Scientist: The target is a stress responsive alpha-beta barrel domain protein from Verrucomicrobiota.

Target sequence: MLTHTVIFRTRRADKVALIREGLETLRNIEGVAFFHCGEPAPSPRPVVDDFFDCALVVAFEDDEAGLKRYSEHPIHVKFVEDYLKPAEGKLLVYDIKNFQK

Starting minibinder: NSVTYTEDEYEFEIVVRLEGVSKETAKEILSDLWVNFEMDDASISYEWDGSWVLTLRKEKGGESVEDVAQQMREYLAAR

Computed backbone of the complex, before any changes:
Amino acid sequence: MLTHTVIFRTRRADKVALIREGLETLRNIEGVAFFHCGEPAPSPRPVVDDFFDCALVVAFEDDEAGLKRYSEHPIHVKFVEDYLKPAEGKLLVYDIKNFQK
Amino acid sequence: NSVTYTEDEYEFEIVVRLEGVSKETAKEILSDLWVNFEMDDASISYEWDGSWVLTLRKEKGGESVEDVAQQMREYLAAR
């Protein structure tokens, strides 16, 4: 399994809603094992990084093949062009695979 | 507190280390630096020694990175 985790930030506070709208469209991409998107859960704990605007987590049973299928999907292409770029969104990405047995 | 930087041909990164401030204050400072200095990206971490590390990055546009860092130091001193 590969888990794809993305943290979104923008200097454009007025464009956070645009990123949020775009993330909800990504729910329509089929063939994923898990999909969750949302906003920070604020925490007083110093180790919790809640300095971001939106995030998503998506997982694929077929690892890199699933990530490629997802990234090339027309909905995902539209997300990048119509939502992320106009919002000046910046990304921090963590891709996680199972420990090798 | 400190303000340091690194740079290459295409971009620069300024690192601001803060001690003795709350998480909320560290986030406010980072947001202010990000917006007022028109940086491209901003991030924050909490270090094992209890300090905050604010990281700001920008593509070079002809400015002196030392001058930007010094302006950030002056901003922090005036705050």

Colleague: All structures and binding effects here are computed, not measured.

Scientist: What does V35A do in the binder's first helix?

Colleague: It is predicted to be damaging. V35 only grazes the target's R11, yet with alanine the binder has no reliable placement. So faint a contact hardly explains the loss.

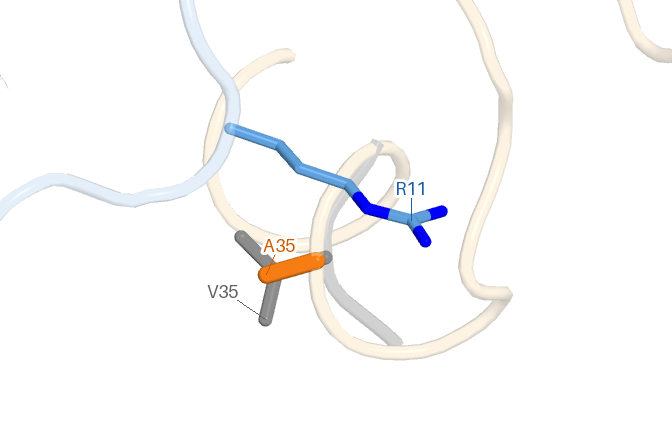
V35A near the target's R11, with the old side chain gray, the new one orange and the target blue. Dashes in these pictures mark polar contacts in a single prediction; the text follows the consensus of the predictions, so the two can differ.

Scientist: And K23R, in the same helix?

Colleague: That underperforms in silico. K23 hydrogen-bonds to the backbone of the target's S43, R45 and V48 and forms a salt bridge with its D50. Arginine keeps the charge, but the binding mode becomes uncertain. This loop may suit lysine's compact tip better than a broad, flat guanidinium group.

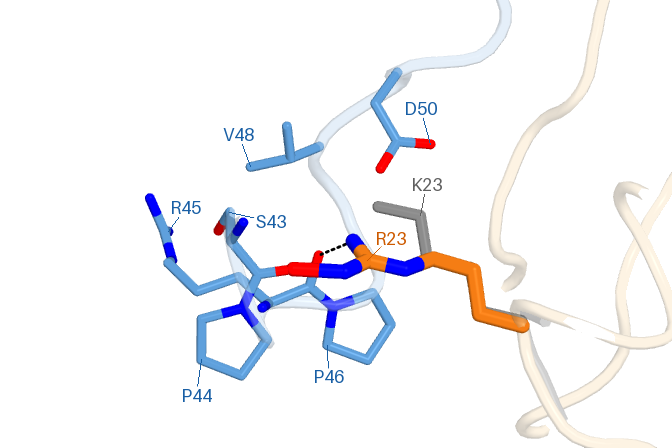
K23R with the target's S43, P44, R45, P46, V48 and D50.

Scientist: How does W52F fare, on the fourth strand?

Colleague: It is predicted to be tolerated. Either ring rests against the target's P46, so the smaller aromatic seems sufficient. The binder's D41 also gains a salt bridge to the target's R9, without overall benefit. The incumbent, our best design so far, remains the starting sequence.

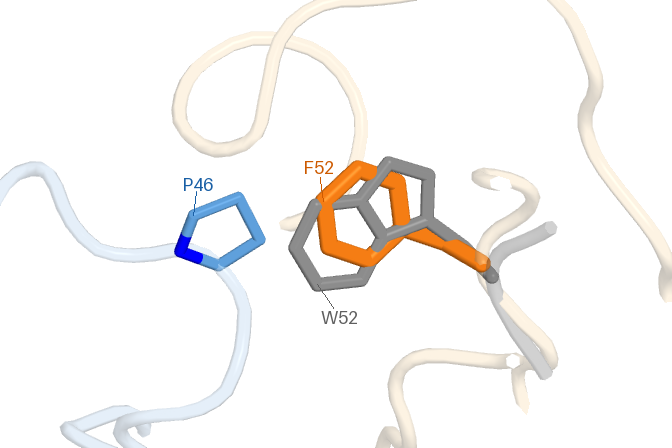
W52F beside the target's P46.

Scientist: What about S45A, on the third strand?

Colleague: No change is predicted. Neither serine nor alanine makes lasting contact with the target, so the hydroxyl appears dispensable. The incumbent keeps serine.

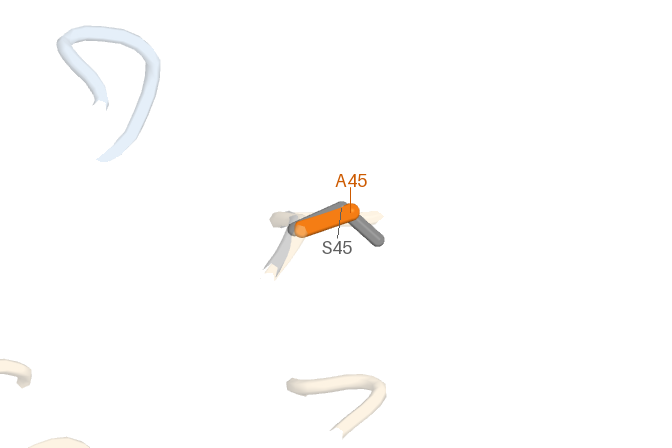
S45A, with no target residue close enough to draw.

Scientist: Take M39D, in the loop after the first helix.

Colleague: A predicted loss. M39 hydrogen-bonds through its backbone to the target's R11. An acid near arginine sounds attractive, but the variant has no dependable docking. Perhaps the short, charged side chain disturbs the loop shape that presents the backbone.

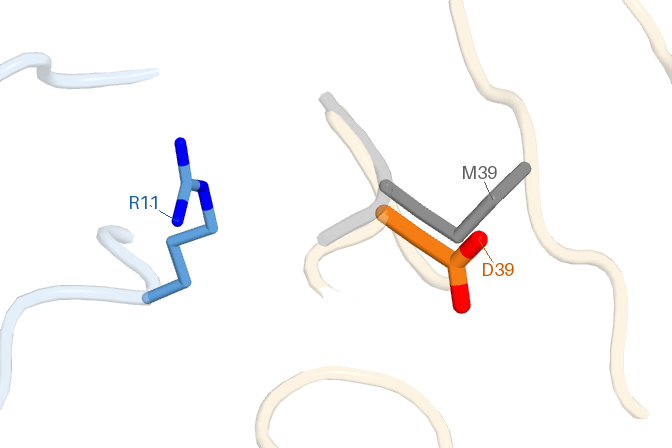
M39D near the target's R11.

Scientist: Back in the first helix, what happens with K27T?

Colleague: It is predicted to be damaging. K27 pairs its charge with the target's D50 and lies against its F51. With threonine, the complex is no longer clearly defined. A short, neutral side chain probably can do neither job, and its branching suits helices poorly.

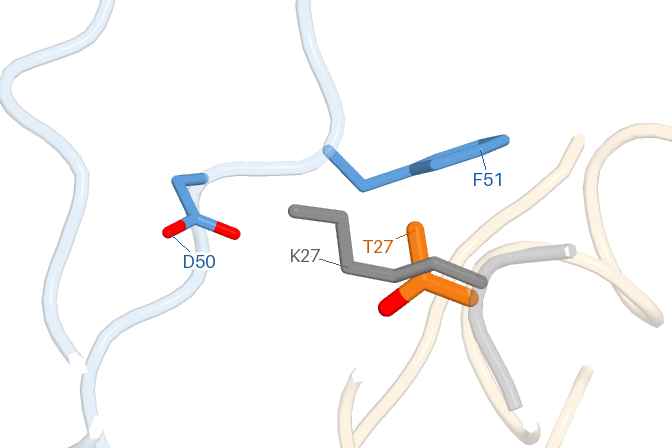
K27T with the target's D50 and F51.

Scientist: And L30Y, a turn further along?

Colleague: It comes out level in silico and is not kept. Tyrosine preserves leucine's contact with the target's F51 and adds a hydrogen bond to its R9. The binder's D41 also pairs with R9, while its K23 and W52 reach F51 and its W34 loses that ring. The contacts shift without a net predicted gain.

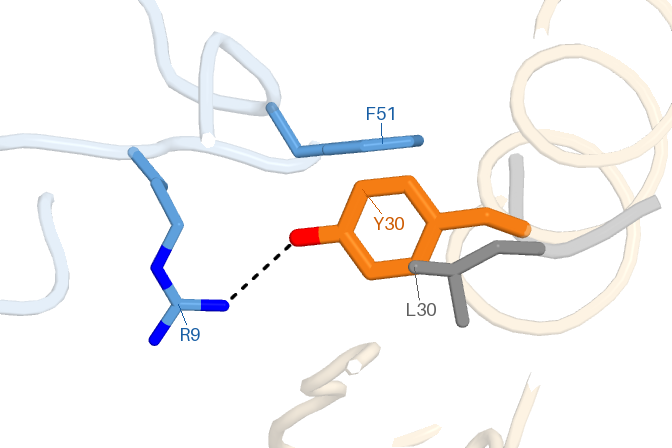
L30Y with the target's R9 and F51.

Scientist: What does K23E give?

Colleague: A predicted loss, with no trustworthy placement. Glutamate cannot donate lysine's hydrogen bonds to the target's backbone, and it would put negative charge beside the target's D50. Taken with the arginine result, this suggests that both charge and shape matter here.

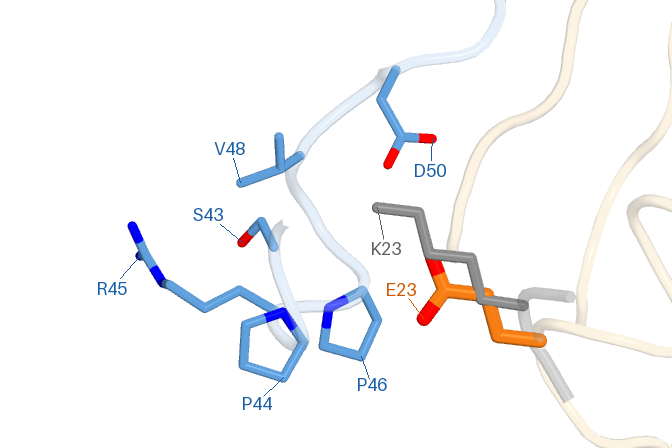
K23E with the target's S43, P44, R45, P46, V48 and D50.

Scientist: How about E38D, in the loop following that helix?

Colleague: That is predicted to be tolerated. The shorter acid keeps the backbone hydrogen bond to the target's R11 and adds a salt bridge with it. Exposed ion pairs often contribute little because water competes for them, which may apply here. E38 stays.

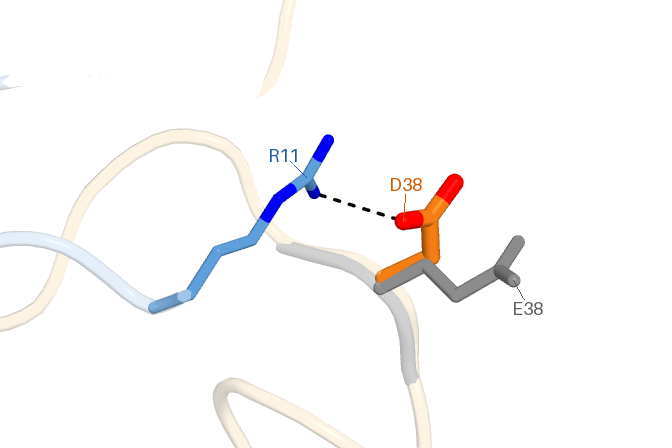
E38D beside the target's R11.

Scientist: What comes of E38Q+M39T+W52S?

Colleague: The combination underperforms in silico. In the incumbent, E38 and M39 make backbone hydrogen bonds to the target's R11, and W52 leans on its P46. The variant has no well-defined binding mode. Altering the loop or removing the ring could be responsible, but this step cannot separate them.

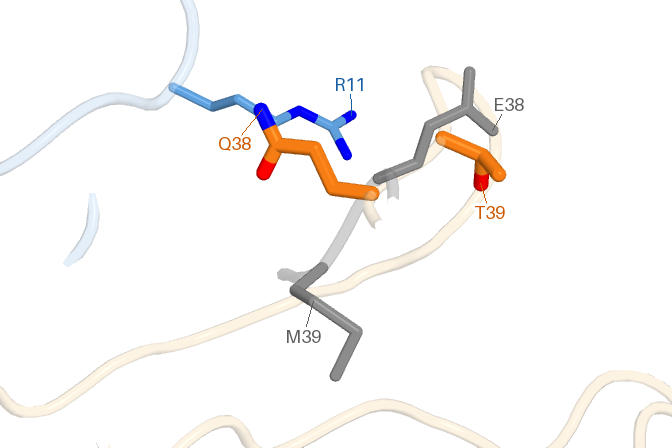
E38Q and M39T near the target's R11, with the variant laid onto the earlier design's pose.

Scientist: And I44N, on the third strand?

Colleague: Its predicted effect is neutral. Asparagine, though polar, still sits against the target's F51. The binder's K23 and W52 also touch that ring, and its K27 hydrogen-bonds to the backbone of the target's D50. Meanwhile the binder's W34 leaves F51 and its D41 leaves the target's K90. These changes may cancel out, and isoleucine stays.

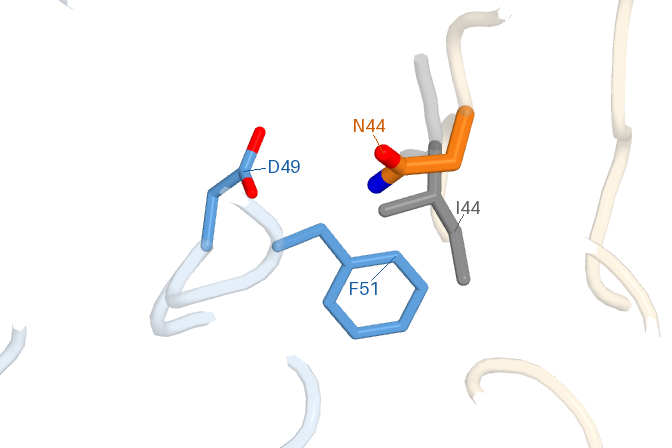
I44N with the target's D49 and F51.

Scientist: How does E38F+M39W+A42V do?

Colleague: It is predicted to be damaging, and its placement is uncertain. Large aromatics replace the loop residues whose backbone binds the target's R11, while valine enlarges an alanine that just brushes the target's R9 and F51. Crowding or loop distortion is plausible, though no single mutation can be blamed.

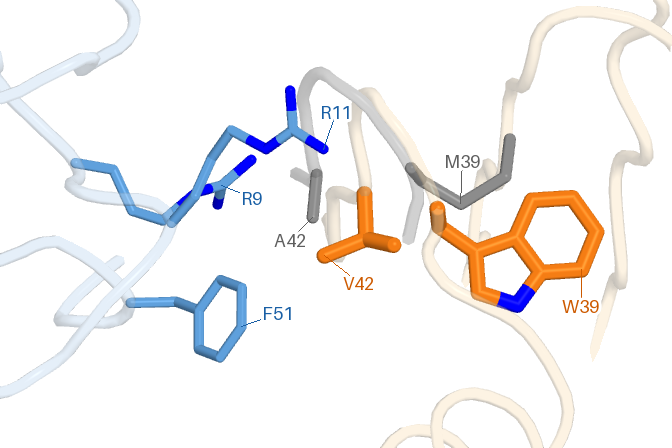
A42V and M39W with the target's R9, R11 and F51.

Scientist: What about S31R, in the first helix?

Colleague: It is predicted to be advantageous and becomes the incumbent. Serine scarcely reaches the target's F51, whereas arginine lies against the ring and forms a salt bridge with the target's D53. The binder's D41 also pairs with the target's R9. A long, positive side chain seems well matched to an aromatic ring with an acid nearby.

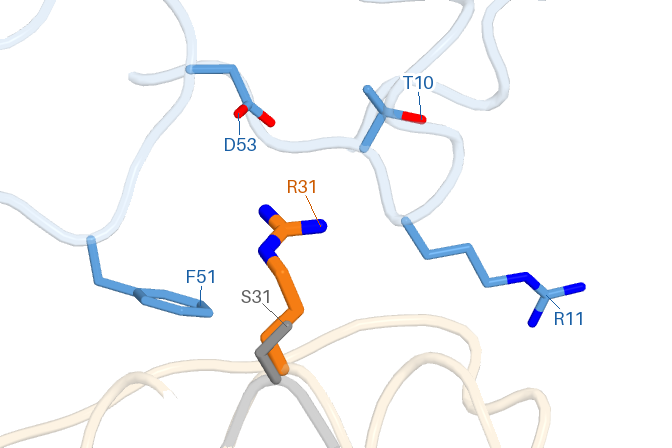
S31R with the target's T10, R11, F51 and D53.

Scientist: On that background, what does L30A+W34K+Q71A do?

Colleague: It outperforms the incumbent in silico, so all three mutations carry forward. A30 still touches the target's F51. Where W34 lay across the target's R9, T10, R11 and F51, K34 hydrogen-bonds to the backbone of T10 and R11. Position 71, in the second helix, has no persistent target contact either way.

Elsewhere, the binder's D40 settles against R11 and forms a salt bridge with it. The binder's R31 loses its bridge to the target's D53, its E38 and M39 lose their backbone bonds to R11, and its R57 approaches the like-charged R9. Trading bulk for polar contacts may suit this arginine-rich stretch, but no mutation earns the credit alone.

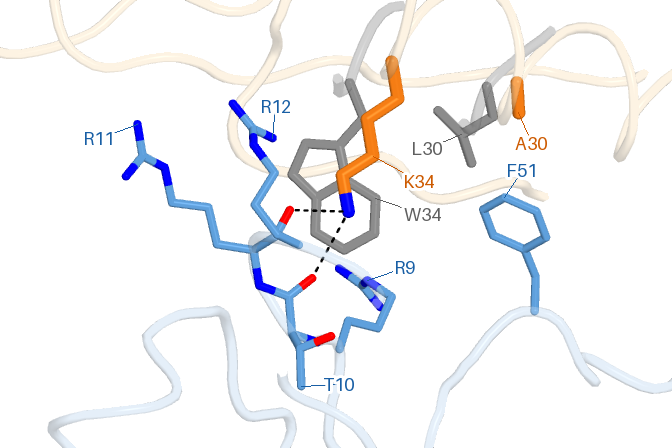
W34K and L30A with the target's R9, T10, R11, R12 and F51.

Scientist: And W48E, in a binder loop?

Colleague: A predicted gain, and it joins the incumbent. Neither residue keeps contact with the target, although the binder's E38 gains a backbone hydrogen bond to the target's R12. The contacts do not explain how, so the effect is presumably indirect.

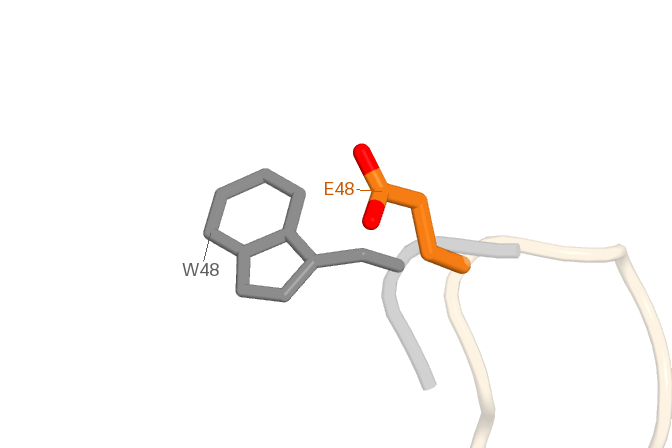
W48E, with no target residue close enough to draw.

Scientist: What happens with K23E+D41L+I44M?

Colleague: A large predicted loss, leaving no credible docking, so the incumbent stands. The mutations remove the lysine that grips the target's backbone and D50, replace the acid that pairs with its R9 and touches its K90, and alter a contact with its F51. K23E was already unfavorable alone in the starting design, so it probably contributes. The other mutations' shares are unknown.

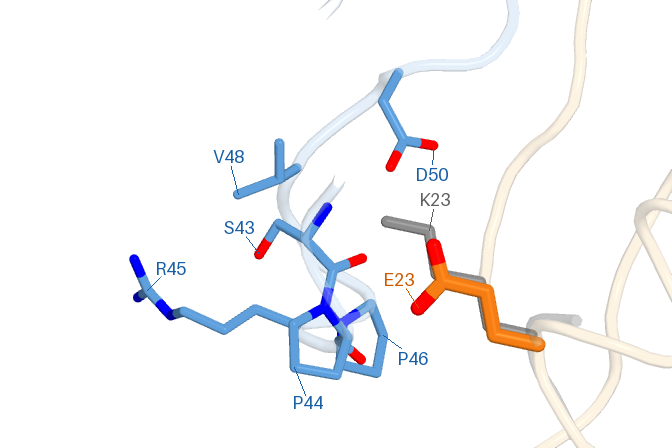
K23E with the target's S43, P44, R45, P46, V48 and D50, with the variant laid onto the earlier design's pose.

Scientist: Which design is best overall?

Colleague: The one carrying L30A+S31R+W34K+W48E+Q71A. It far outperforms the start in silico, and its interface is modelled with confidence.

Final sequence: NSVTYTEDEYEFEIVVRLEGVSKETAKEIARDLKVNFEMDDASISYEEDGSWVLTLRKEKGGESVEDVAQAMREYLAAR

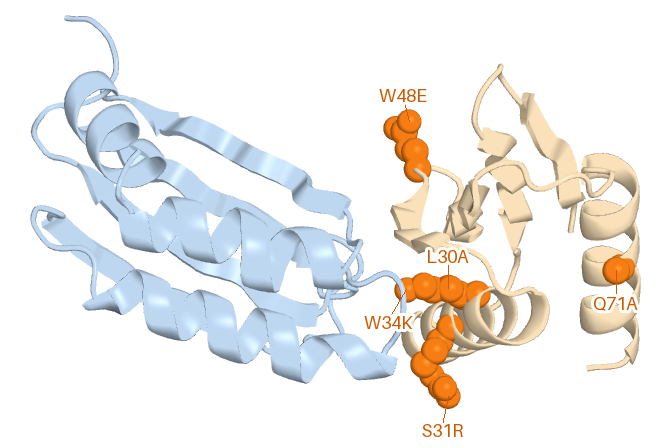
The whole final complex, with the target pale blue, the binder pale orange and side chains that differ from the start as orange spheres.

Scientist: So what does this target want from a binder?

Colleague: Along the target's loop from S43 to F51, the predictions favor lysine at binder position 23, for the backbone and D50, and at 27, for D50 and F51. That ring also meets the binder's A30 and I44, though larger residues at 30 and asparagine at 44 are accommodated. The target's P46 meets aromatics at binder positions 46 and 52, with phenylalanine sufficient at 52.

Along the target's R9 to R12, the favored design offers acids and hydrogen bonds. Its D40 pairs with R11 and R12, its D41 pairs with R9, and its K34 binds the backbone of T10 and R11. The backbone of its E38 and M39 engages R12, and that of its A42 engages R9. Arginine at binder position 31 and glutamate at 48 are also favored, although neither holds a steady target contact in the final model.

The predictions argue against replacing the binder's K23, even with arginine, shortening K27 to threonine, or trimming V35 to alanine. They also advise caution at M39, since every variant that changes it, alone or in combination, underperforms in silico.